# Changing a nanobody at a charged and hydrophobic site

On this HMA domain-containing protein from Campylobacterales, charged side chains sit among leucines and isoleucines. A binder has to cover hydrophobic surface while replacing the hydrogen bonds that buried charges lose from water.

Target: MIEAHDLERLSRYFTPIHHVPGRIRLRVDPAIQKESTETSLLDVESFIDKIPGIKSLKINKLVASLTIEYDKAIFPFSLWEDLLGRKNLEEVAARIDTLTKEIRARG

Starting nanobody: QVQLVESGGGLVQPGRSLRLSCAASGYTISGASVAWYRQAPGKQRELVASIGALGTTIYADSVKGRFTISRDNGKNTVYLQMNSLKPEDTAVYYCNVPRIGYWGQGTQVTVSS

All structures and binding effects were predicted by computer rather than measured. Numbering runs sequentially along each chain, without an antibody scheme.

At the start, the binder's CDR2 loop hydrogen-bonded to target Glu45, while its Ser33 and Arg99 engaged target Asp49. Each step modified the running best.

## p.Tyr27Glu and p.Gly52Ser

After p.Tyr27Glu in CDR1 and p.Gly52Ser in CDR2, the binder was predicted to bind far more loosely. The original residues had only grazed target Ile54 and Glu45, respectively. The variant had no reliable placement, leaving the cause unresolved.

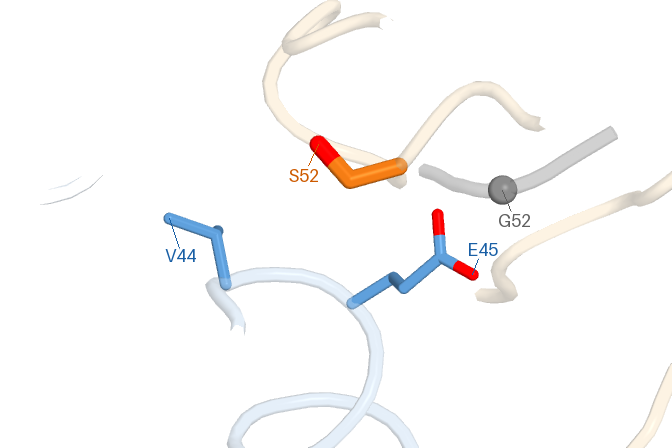
p.Gly52Ser near target Val44 and Glu45, with the old side chain gray, the new one orange and target residues blue. Dashes in these pictures mark polar contacts in a single prediction; the text counts only contacts that most of the models share.

## p.Thr28Asp and p.Ile100Tyr

Together, p.Thr28Asp in CDR1 and p.Ile100Tyr in CDR3 were predicted to help binding. Binder Thr28 had rested on target Ser56, whereas aspartate only brushed Lys55 and Ser56. Tyrosine kept isoleucine's packing on target Ile103 and added a hydrogen bond to the target's Gly53 backbone. Binder Arg99 also gained a backbone bond to target Arg104. Neither change could be credited alone, and both entered the running best.

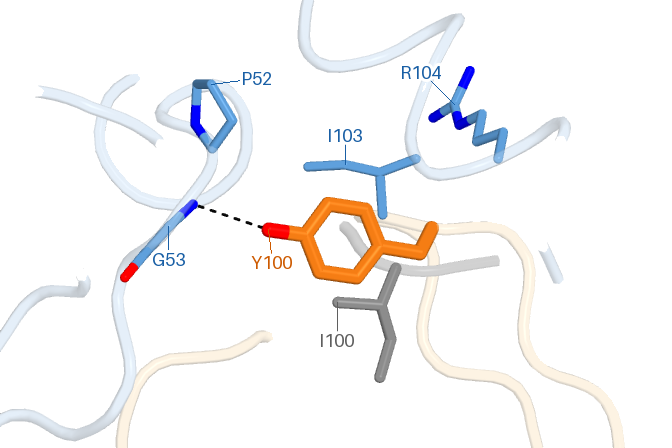
p.Ile100Tyr with target Pro52, Gly53, Ile103 and Arg104.

## p.Tyr27Arg and p.Tyr100Asn

One would have expected the p.Tyr27Arg, p.Tyr100Asn variant to bind much more weakly than the running best. No dependable pose emerged. Small, polar asparagine may have lacked tyrosine's reach to target Gly53 and Ile103, but the new arginine could also have been responsible.

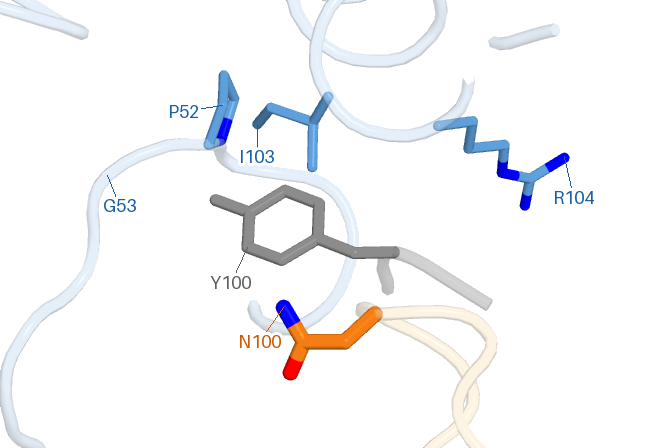
p.Tyr100Asn with target Pro52, Gly53, Ile103 and Arg104.

## p.Gly52Leu

After p.Gly52Leu, the binder was predicted to hold on far less tightly. Leucine pressed against target Glu45, which glycine had scarcely touched, and binder Ser30 lost its bond to the target's Leu57 backbone. As with serine earlier, adding a side chain may have crowded the loop around Glu45.

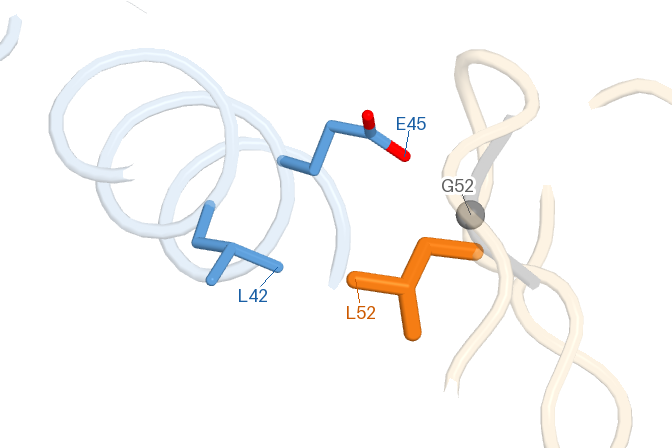
p.Gly52Leu beside target Leu42 and Glu45.

## p.Leu54Phe

In CDR2, p.Leu54Phe hurt predicted binding severely. Leucine had packed against target Glu45, Ile48 and Ile59 while its backbone bonded to Glu45. The variant could not be placed with confidence, suggesting that hydrophobicity was insufficient without the appropriate shape.

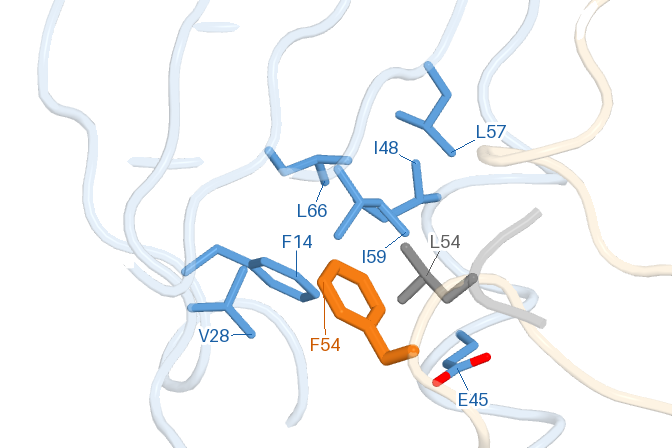
p.Leu54Phe among target Glu45, Ile48, Leu57 and Ile59.

## p.Leu54Lys

One would have expected the p.Leu54Lys variant to bind far more weakly. Again the pose was uncertain. Although target Glu45 offered an opposite charge, lysine probably matched the neighboring isoleucines less well than compact, nonpolar leucine did.

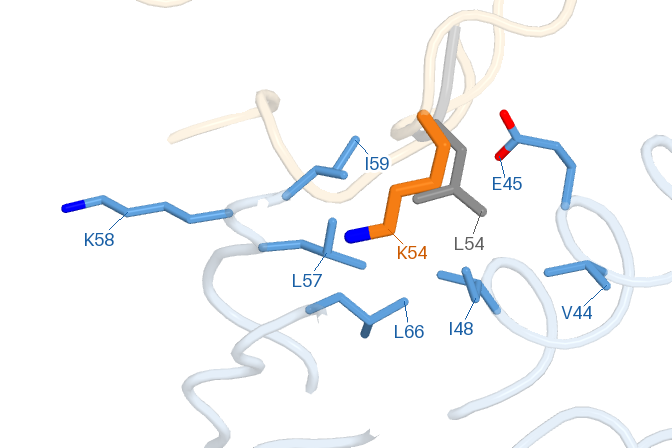
p.Leu54Lys, overlaid on the earlier pose, with target Glu45, Ile48, Leu57 and Ile59.

## p.Ala32Asn and p.Thr57Lys

After p.Ala32Asn in CDR1 and p.Thr57Lys in CDR2, the binder was predicted to bind more loosely. Its residue 32 still only skimmed target Asp49, and its residue 57 had no lasting contact before or after. Binder Leu54 even gained packing on target Leu66, so the contacts did not explain the decline.

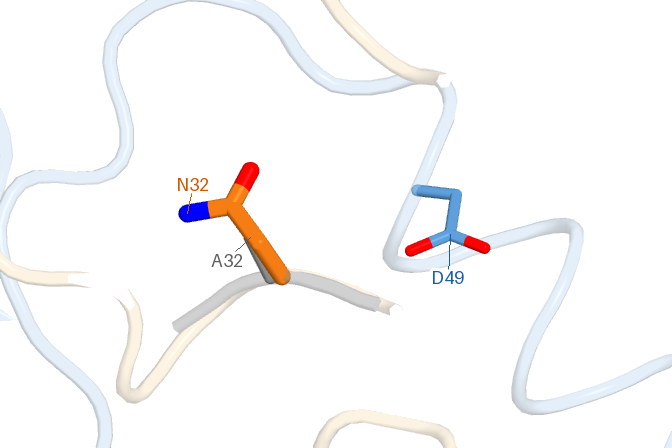
p.Ala32Asn beside target Asp49.

## p.Gly31Phe and p.Arg99Glu

Pairing p.Gly31Phe in CDR1 with p.Arg99Glu in CDR3 greatly hurt predicted binding. No credible pose remained. Glycine had lain close to target Ile48, Ile54, Ser56 and Leu57, where a ring might not fit. Arginine had bonded to the backbone of target Ile48, Asp49 and Ile51, whereas glutamate's side chain could not donate such bonds and might repel Asp49. Either change could have sufficed.

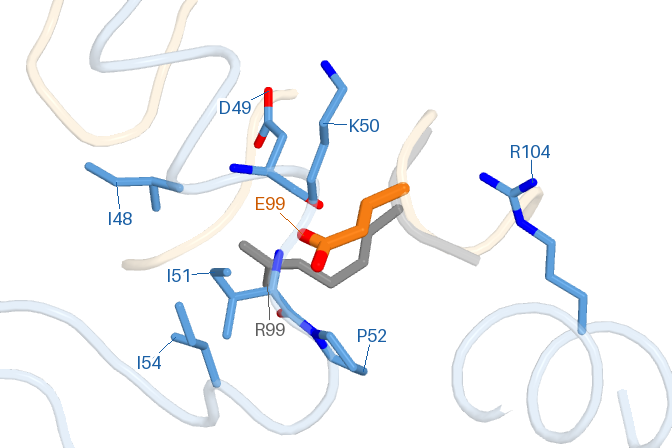
p.Arg99Glu, overlaid on the earlier pose, with target Ile48, Asp49, Ile51 and Arg104.

## p.Ala53Ile and p.Ile58Gln

One would have expected the p.Ala53Ile, p.Ile58Gln variant to bind much more weakly. In CDR2, Ile53 kept alanine's backbone bond to target Glu45 and added packing on Glu45, Ile48 and Leu57. Gln58 largely gave up isoleucine's contact with target Leu42, and binder Thr56 stopped packing on Glu45. Crowding, lost hydrophobic cover or both may have been responsible.

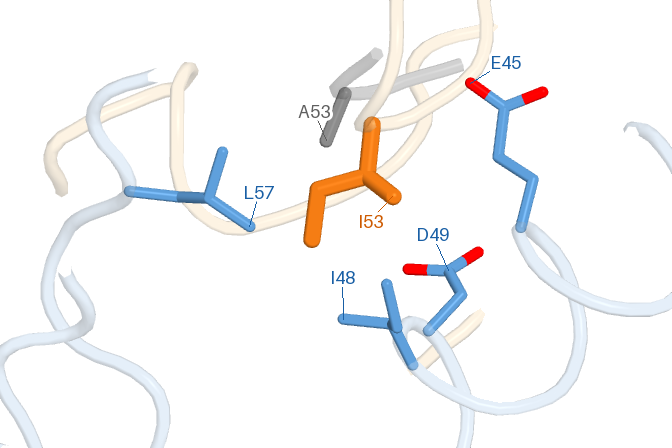
p.Ala53Ile with target Glu45, Ile48, Asp49 and Leu57.

## p.Arg99Asn

After p.Arg99Asn, the binder's predicted grip was far looser. It adopted a different pose, with asparagine contacting target Ser78, Leu79, Asp82 and Arg95. Arginine's length and multiple hydrogen-bond donors had apparently helped anchor it near target Asp49.

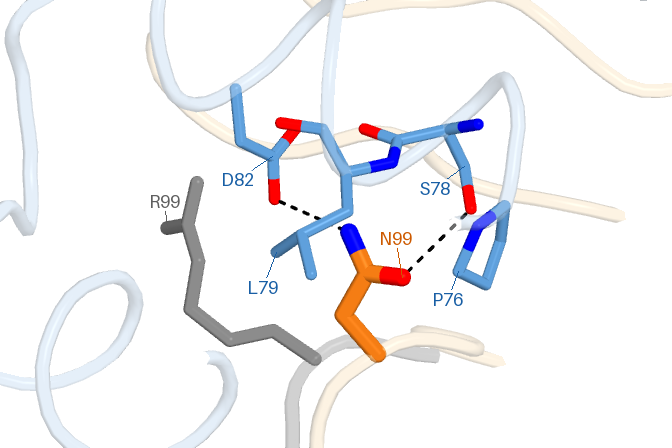
p.Arg99Asn, with the old binder overlaid on the new pose, near target Ser78, Leu79 and Asp82.

## p.Tyr102Trp

In CDR3, p.Tyr102Trp helped predicted binding. Tyrosine had no persistent contact in the running best, but tryptophan packed on target Ile103 and Gly107 and bonded to the Arg104 backbone. Its larger ring and NH donor plausibly suited this end of the helix.

Binder Val2 also gained packing and a backbone bond with target Arg106, and binder Tyr27 bonded to the target's Gly53 backbone. Binder Ser30, Leu54 and Thr56 lost contacts with target Leu57, Ile48 and Leu42, respectively. The change was carried forward.

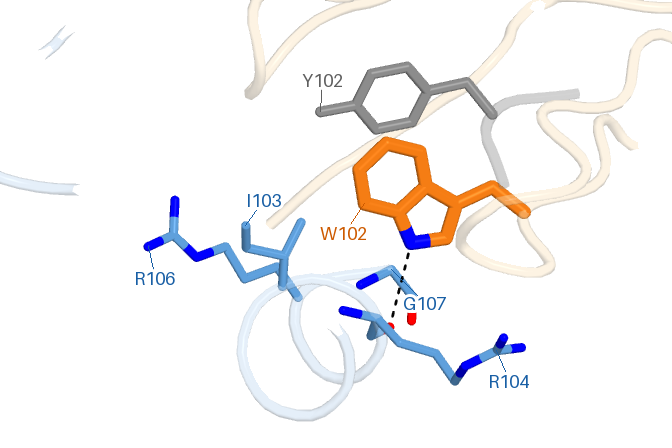
p.Tyr102Trp with target Ile103, Arg104, Arg106 and Gly107.

## p.Gly52Lys and p.Trp102Gln

One would have expected the p.Gly52Lys, p.Trp102Gln variant to bind far more weakly. Lysine pushed against target Leu42 and Glu45, while glutamine retained none of tryptophan's contacts. The pose shifted, and the bonds from binder Val2 and Tyr27 disappeared. Crowding in CDR2 and loss of the ring were both plausible causes.

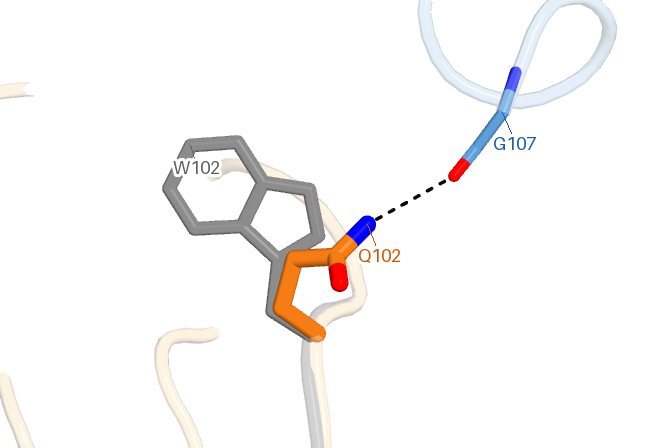
p.Trp102Gln, with the old binder overlaid on the new pose, near target Gly107.

## p.Gly31Leu and p.Tyr100Thr

After p.Gly31Leu and p.Tyr100Thr, the binder was predicted to bind much more loosely. Its placement became unreliable. Leucine may have overfilled glycine's space near target Ile48 and Leu57, or threonine may have been too short to replace tyrosine's packing on target Thr100 and Ile103.

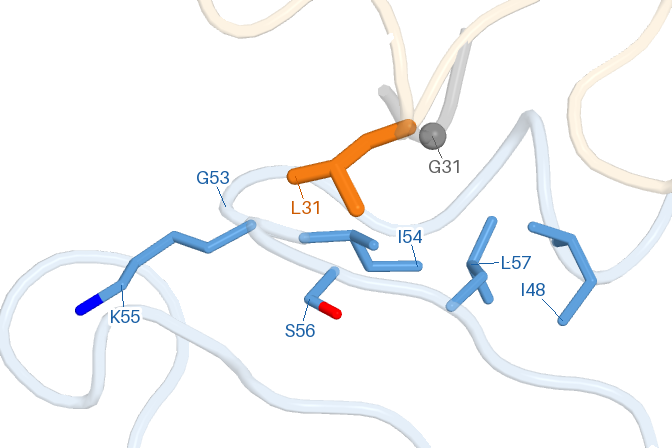
p.Gly31Leu, overlaid on the earlier pose, with target Ile48, Ile54, Ser56 and Leu57.

## p.Arg99Lys

The conservative change p.Arg99Lys hurt predicted binding. By then, arginine packed on target Ile2, Asp49 and Lys50, despite the last one's like charge, and bonded to target Thr100. Lysine kept the Asp49 contact and the backbone bond to target Arg104 and added a bond to the target's Ile51 backbone, but lost the rest. Positive charge seemed to replace only part of what arginine's broad guanidinium group supplied.

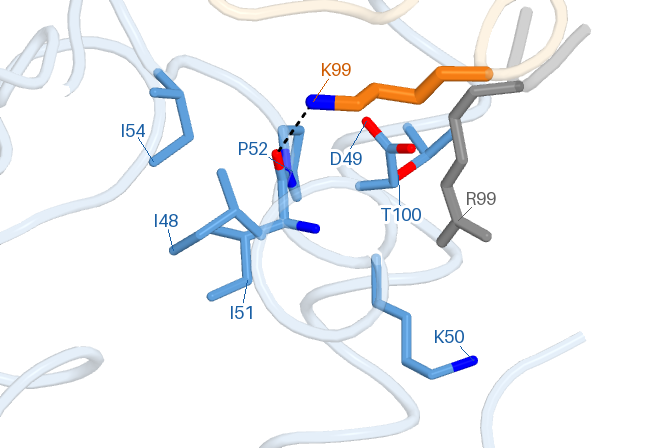
p.Arg99Lys with target Asp49, Lys50, Ile51 and Thr100.

## p.Ala53Tyr

One would have expected the p.Ala53Tyr variant to bind far more weakly. Tyrosine added hydrogen bonds to target Glu45 and Asp49 and packed widely, including on Ile48, Leu57 and Ile59. However, the pose shifted, and binder Val2 and Tyr27 lost their bonds to target Arg106 and Gly53. The bulk probably bought local contacts at the expense of overall fit.

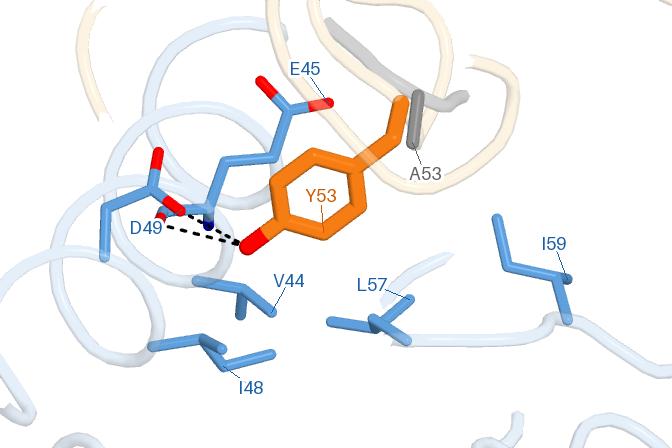
p.Ala53Tyr, with the old binder overlaid on the new pose, among target Glu45, Ile48, Asp49 and Leu57.

## p.Ala53Gly

After p.Ala53Gly, the binder was predicted to bind about as before. Glycine preserved the backbone bond to target Glu45, and binder Leu54 gained packing on target Ile48 and Leu66. Alanine's methyl group seemed dispensable, but the running best stayed unchanged.

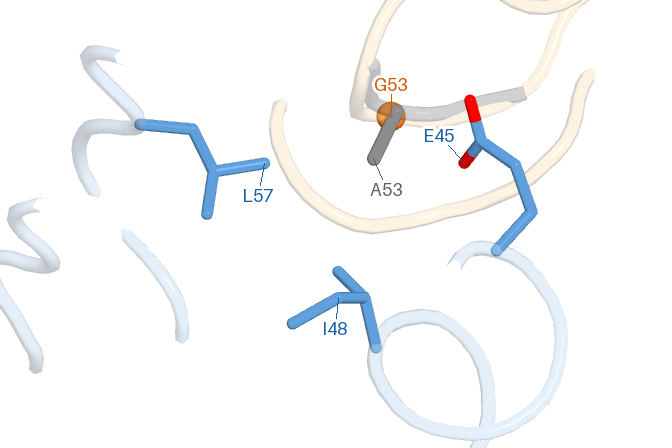
p.Ala53Gly with target Glu45, Ile48 and Leu57.

## The resulting design

The best design carried p.Thr28Asp, p.Ile100Tyr and p.Tyr102Trp. It was predicted to bind far better than the start, with a confidently modelled interface.

Final nanobody: QVQLVESGGGLVQPGRSLRLSCAASGYDISGASVAWYRQAPGKQRELVASIGALGTTIYADSVKGRFTISRDNGKNTVYLQMNSLKPEDTAVYYCNVPRYGWWGQGTQVTVSS

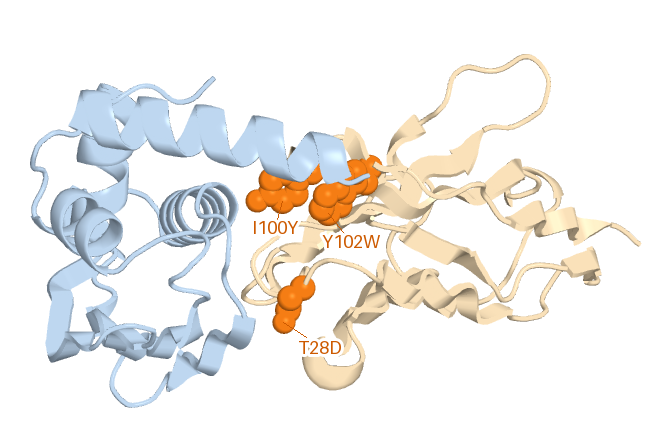
The final complex, with the target pale blue, the binder pale orange and the changed side chains as orange spheres.

## What this target wanted

The predictions favored meeting target Glu45 with backbone hydrogen bonds from binder residues 53 to 56, plus the Thr56 hydroxyl. That loop did best with glycine at 52, alanine or glycine at 53, and leucine at 54. Near target Asp49, binder Ser33 supplied hydrogen bonds, and arginine outperformed lysine and asparagine at binder position 99.

Around target Ile103 to Gly107, the predictions favored aromatic binder residues, supported by framework Val2. Tryptophan at 102 had the clearest evidence. Tyrosines at 27 and 100, like Gly31 and Asp28, were tested only in paired changes.

The main things to avoid were bulk at binder positions 52 and 53, a ring or charge at 54, and extra local contacts that displaced the rest of the interface.